# Designing a helical minibinder against a cysteine-rich CPCC protein

How can a small protein cover exposed hydrophobic side chains while accommodating the carboxylates beside them? Nonpolar groups gain from leaving water, whereas charged groups pay for burial unless they find a partner. This was the problem posed by the cysteine-rich CPCC domain-containing protein from Rhodobacterales. All structures and binding effects described here came from prediction rather than measurement.

Target sequence: MSDKKPNISDMFVTLIAKMEARDLSGAKDIDGWFLCPCCQQPTLTEREEYETCPLCLWIDDGQDDGDADDLLPMSENEQTLTQARANFADHGDRFTADASRDAVVQTPARKAALRYLEEVRAGKPFDIEAFHTRLAKLEEHP

Starting binder, 73 residues: SIEKLIERIARLEKYIFMLRLLIEEYEKAIKSGEASKEELEKKLEVIKNQLKRVIKRYIKVQKQKAIVEAAMQ

On the target, helical Phe12, Ile16 and Met19, loop residues Ile8 and Met74, and the strand residue Tyr50 offered nonpolar surface. Glu20, Glu48, Glu49, Glu76 and Glu78 supplied negative charge. The binder met this site with two helices. Each variant carried one substitution in the binder and was compared with the parent sequence, meaning the best design up to that point.

## 1. Arg53→Gln

Arg53→Gln was predicted to be affinity-reducing. In the binder's second helix, Arg53 had packed against target Glu48 and formed a salt bridge with it. Glutamine can hydrogen-bond but has no charge, so the lost ion pair was a plausible cause. The variant could not be placed reliably on the target and was set aside.

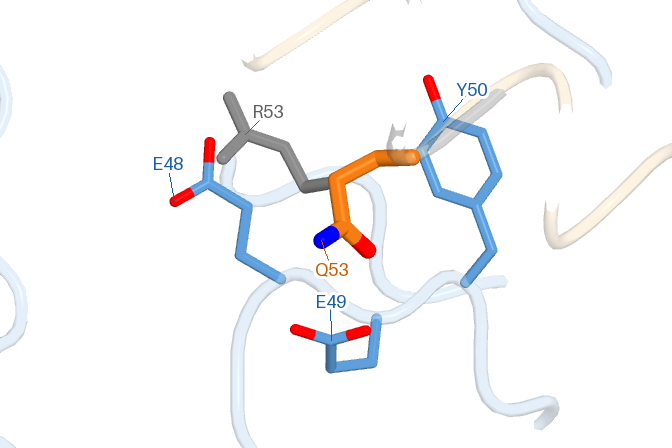
Arg53→Gln, laid onto the parent's pose near target Glu48, Glu49 and Tyr50, with the old side chain gray, the new one orange and target residues blue. These views use one predicted model apiece and draw its polar contacts as dashes; the description keeps to bonds found in a majority of the models.

## 2. Tyr26→Trp

With Tyr26→Trp, predicted binding held steady. Tyr26, in the first helix, had rested on target Ile8 and Ile16, whereas the larger indole found no consistent contact. The contacts did not explain why that loss cost so little. The parent kept tyrosine.

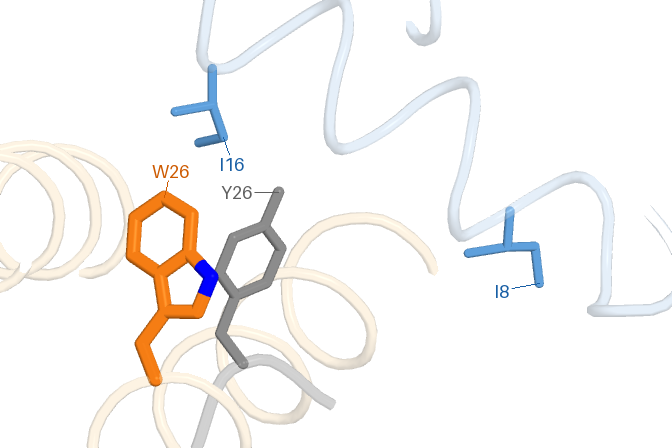
Tyr26→Trp beside target Ile8 and Ile16.

## 3. Val46→Arg

The Val46→Arg variant was predicted to bind the target worse. Val46, in the second helix, had packed against target Met19 and Glu20. Arginine might in principle pair with that glutamate, but no dependable binding pose emerged. A long, charged side chain probably fitted poorly where compact valine had sat, and valine stayed.

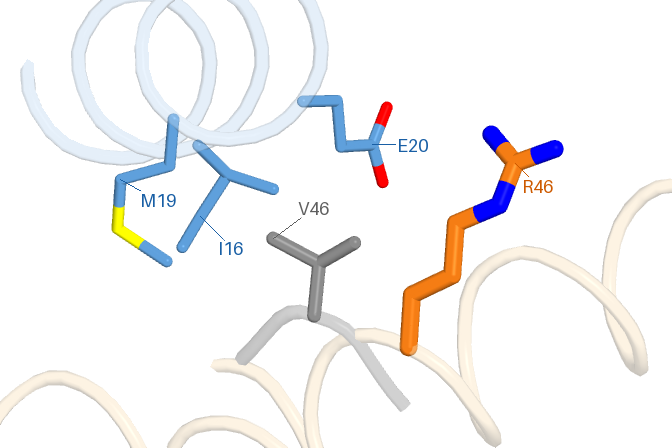
Val46→Arg among target Ile16, Met19 and Glu20.

## 4. Val46→Asp

The prediction classed Val46→Asp as affinity-reducing, again leaving the pose uncertain. Aspartate is close to valine in size, but would bring a carboxylate toward target Met19 and Glu20. Since either charge fared worse, this position seemed to prefer a nonpolar group. Valine was retained.

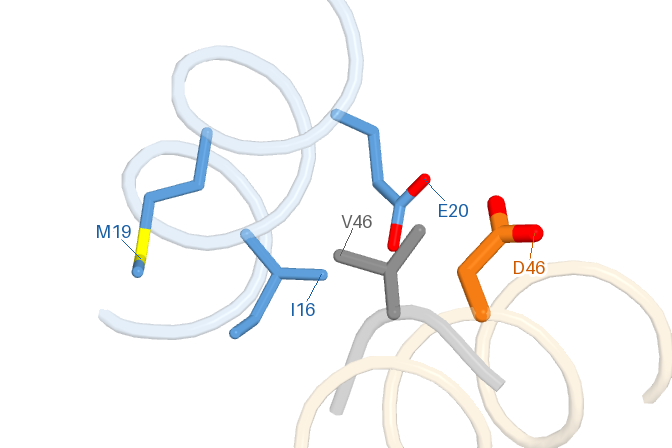
Val46→Asp with target Ile16, Met19 and Glu20.

## 5. Arg53→Ser

With Arg53→Ser, modelled binding weakened. Serine has neither the reach nor the charge that arginine had offered target Glu48, and the complex was too uncertain to reveal new contacts. Together with the glutamine variant, this suggested that polarity alone could not replace the salt bridge. Arginine remained.

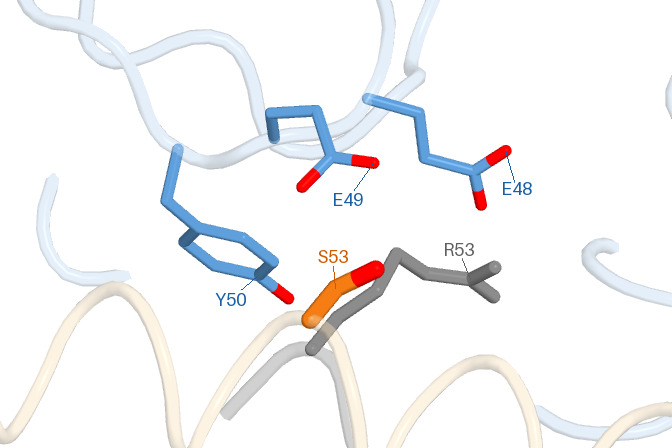
Arg53→Ser facing target Glu48, Glu49 and Tyr50.

## 6. Lys43→Gln

The Lys43→Gln variant was expected to bind less well. From the second helix, Lys43 had served two purposes, lying against target Ile16 while its amino group paired with Glu20. Shorter, neutral glutamine probably could not do both, although no trustworthy pose was available to check. The substitution was dropped.

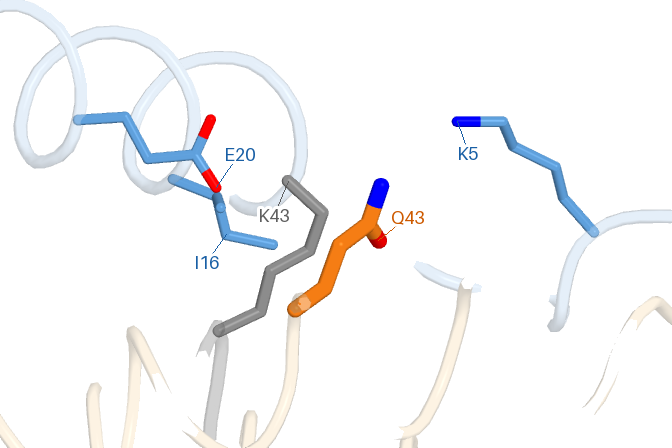
Lys43→Gln near target Lys5, Ile16 and Glu20.

## 7. Tyr15→Glu

Tyr15→Glu came out as affinity-reducing in the prediction. Tyr15, in the first helix, had packed on target Met74, and aromatic rings are good partners for methionine's polarizable sulfur. Glutamate's position remained unresolved, but trading the ring for a strongly hydrated charge probably spoiled that pairing. Tyrosine was kept.

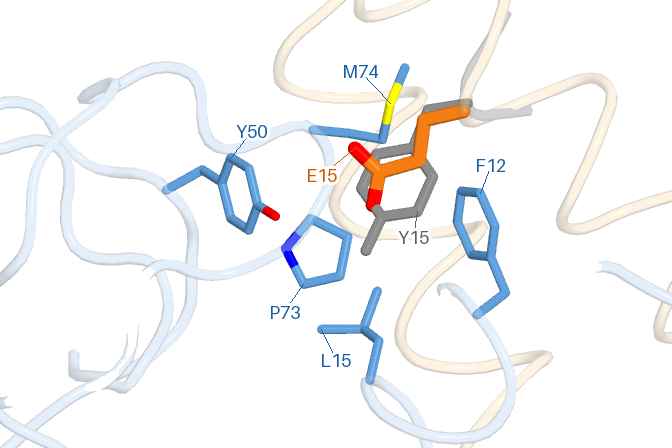
Tyr15→Glu amid target Phe12, Leu15, Tyr50, Pro73 and Met74.

## 8. Gln50→Lys

With Gln50→Lys, computed binding weakened. The binder's Gln50, in the second helix, had touched target Met19 and hydrogen-bonded to target Tyr50. An amide can both donate and accept hydrogen bonds, whereas charged lysine only donates and is costlier to bury. Either difference might have mattered, but the variant's placement was unreliable. Glutamine stayed.

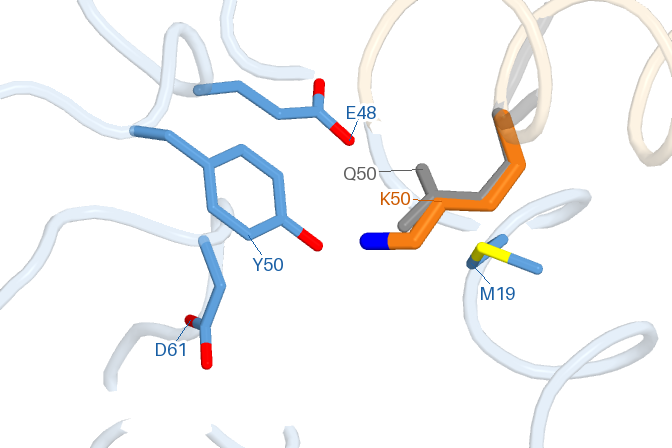
Gln50→Lys, laid onto the parent's pose, with target Met19, Glu48, Tyr50 and Asp61.

## 9. Ile47→Phe

The Ile47→Phe variant was predicted to bind worse. Ile47, also in the second helix, had packed against target Ile16. Phenylalanine preserved hydrophobicity yet yielded no convincing pose, suggesting that a broad, rigid ring was the wrong shape for this space. The parent was unchanged.

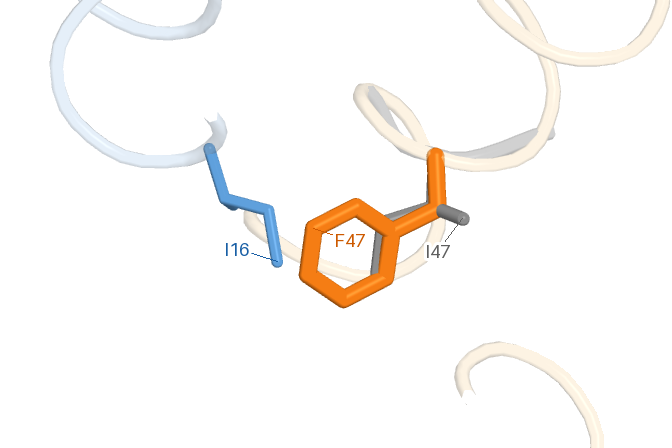
Ile47→Phe, laid onto the parent's pose, opposite target Ile16.

## 10. Tyr15→Asp

Tyr15→Asp was computed to lower affinity. Like glutamate, aspartate removed the ring that had met target Met74 and left the binding geometry in doubt. These two acidic variants could not distinguish the cost of losing the ring from that of adding negative charge. Tyrosine again stayed.

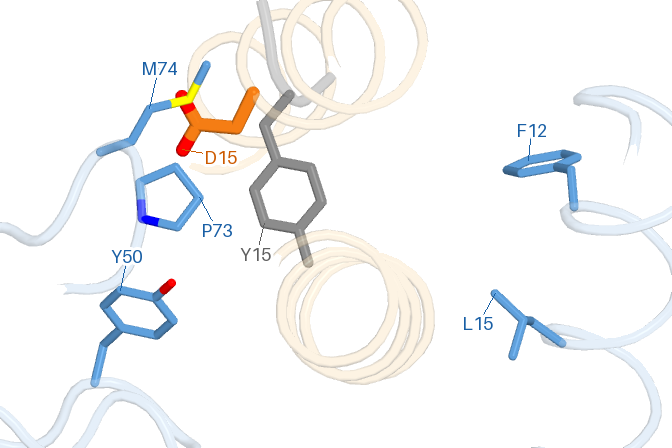
Tyr15→Asp near target Phe12, Leu15, Tyr50, Pro73 and Met74.

## 11. Lys14→Ile

With Lys14→Ile, predicted binding improved greatly. Lys14, in the first helix, had packed on target Met74 without forming a salt bridge, and isoleucine packed on the same residue. The identity of the partner therefore did not explain the gain. More likely, a wholly nonpolar side chain covered methionine without holding an unpaired charge nearby. This variant became the parent sequence.

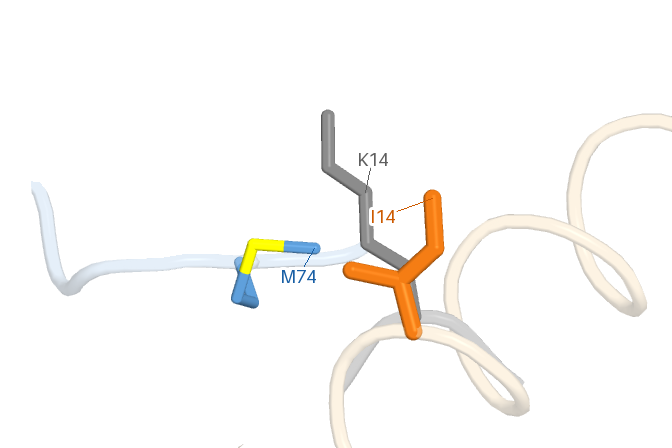
Lys14→Ile next to target Met74.

## 12. Arg57→Ile

The Arg57→Ile variant was modelled as binding worse than the new parent. There, Arg57 of the second helix packed on target Tyr50, Ile59 and Glu76, hydrogen-bonded to the Tyr50 backbone and formed a salt bridge with Glu76. Isoleucine retained only the packing on Tyr50.

The pose also shifted. Binder Lys43 gained contact with target Val13, and binder Val46 with target Ile16 and Ala17, while binder Arg11 and Tyr15 left target Met74 and Leu15, respectively. The new packing apparently did not compensate for the lost interactions, and the variant was discarded.

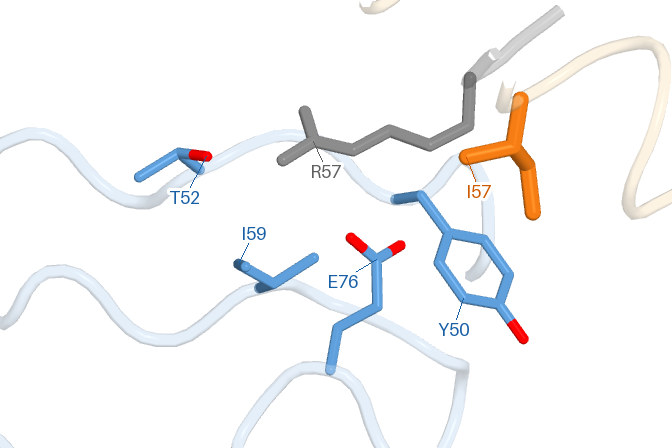
Arg57→Ile with target Tyr50, Thr52, Ile59 and Glu76.

## 13. Ile14→Phe

Ile14→Phe was predicted to be affinity-neutral. Phenylalanine packed on target Met74 as isoleucine had. Nearby, binder Tyr15 gained contact with target Phe12, while binder Arg11 stopped packing on target Glu78. Position 14 thus seemed to reward nonpolar character more than a particular shape. Isoleucine was carried forward.

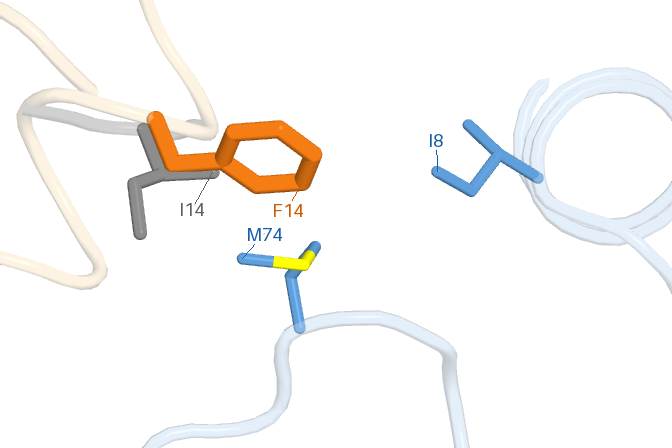
Ile14→Phe beside target Ile8 and Met74.

## 14. Lys56→Leu

With Lys56→Leu, binding was expected to weaken. Lys56, in the second helix, had formed a salt bridge with target Glu49, whereas leucine made no lasting contact. The comparison with position 14 was instructive: replacing lysine with hydrocarbon appeared useful opposite methionine but costly opposite a carboxylate. Lysine stayed.

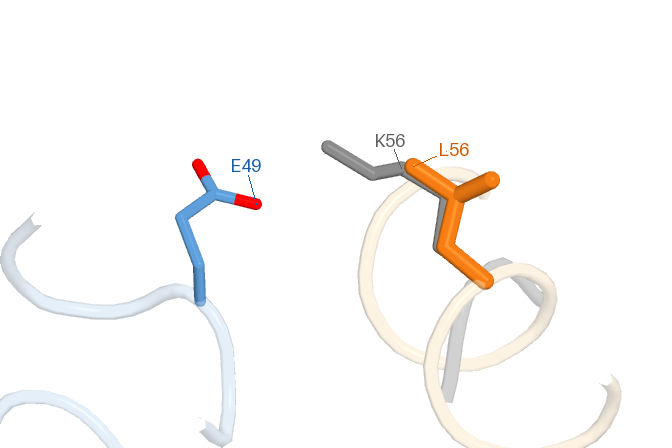
Lys56→Leu opposite target Glu49.

## 15. Arg57→Glu

The Arg57→Glu variant was predicted to bind far worse. Glutamate still touched target Tyr50, but lost the backbone hydrogen bond and the contacts with Ile59 and Glu76. Binder Arg11 also left target Met74, and binder Arg53 left target Tyr50. Repulsion from target Glu76 probably explained why this loss exceeded that with isoleucine. The substitution was not adopted.

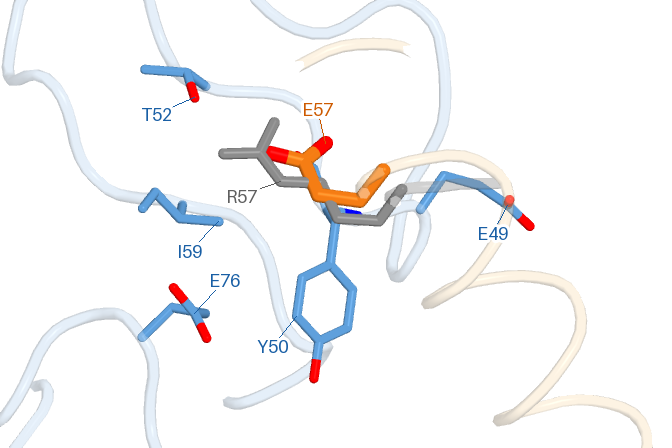
Arg57→Glu among target Glu49, Tyr50, Thr52, Ile59 and Glu76.

## 16. Arg57→His

Arg57→His was predicted to be strongly affinity-enhancing. Histidine packed on target Tyr50 and Glu76 and replaced the Glu76 salt bridge with a hydrogen bond, giving up the Ile59 contact and the backbone hydrogen bond. Elsewhere, binder Val54 reached target Tyr50, and binder Leu40 reached target Pro6.

Binder Arg8 also moved away from the like charge of target Arg94, but this had happened with isoleucine and glutamate too, so it could not alone explain the gain. What distinguished histidine from those two was a polar partnership with Glu76. Its advantage over arginine may have been a compact ring that allowed closer packing. The substitution was kept.

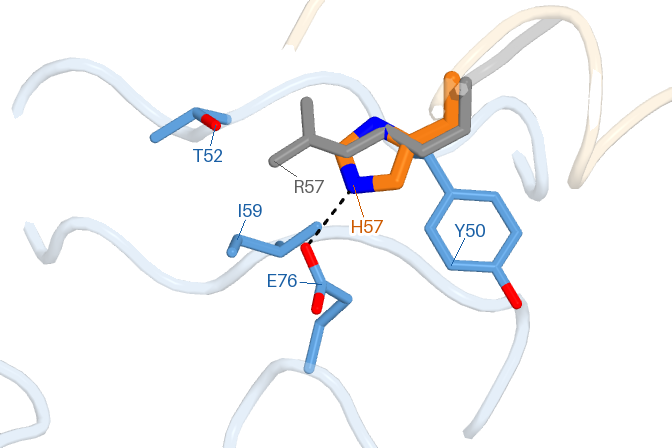
Arg57→His with target Tyr50, Thr52, Ile59 and Glu76.

## What the predictions favored

The best design combined Lys14→Ile and Arg57→His. It had a confidently modelled interface and was predicted to bind far better than the starting binder.

Final binder: SIEKLIERIARLEIYIFMLRLLIEEYEKAIKSGEASKEELEKKLEVIKNQLKRVIKHYIKVQKQKAIVEAAMQ

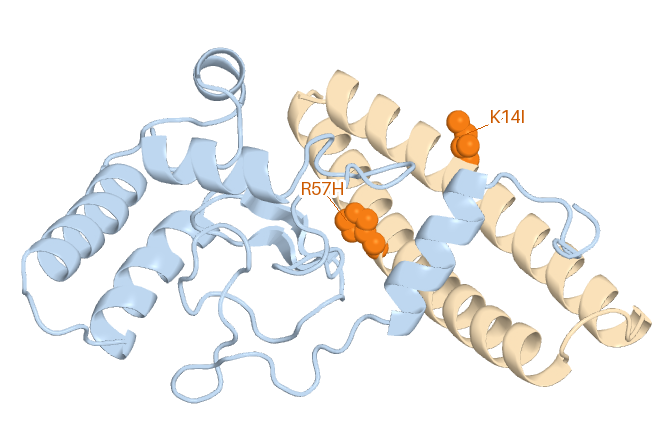
The final complex, with the target pale blue, the binder pale orange and the side chains that differ from the start as orange spheres.

The predictions favored nonpolar partners for the target's hydrophobic surface. Target Met74 was best served by isoleucine or phenylalanine at binder position 14, alongside Tyr15. Binder Val46 and Ile47 suited the target helix bearing Ile16 and Met19. Binder Met18 and Leu22 covered target Phe12 but were never varied, and position 26 tolerated either tyrosine or tryptophan.

Opposite the acidic groups, the predictions favored keeping binder Lys43, Arg53 and Lys56, paired respectively with target Glu20, Glu48 and Glu49. Binder Arg8 and Arg11 formed further, untested salt bridges with target Glu76 and Glu78. Around target Tyr50, the preferred binder residues were glutamine at position 50 and histidine at 57, which also hydrogen-bonded to target Glu76.

The changes to avoid in the binder were neutralizing positions 43, 53 or 56, charging 46 or 50, placing a bulky ring at 47, making 15 or 57 acidic, and leaving 57 without a polar group for the target's Glu76.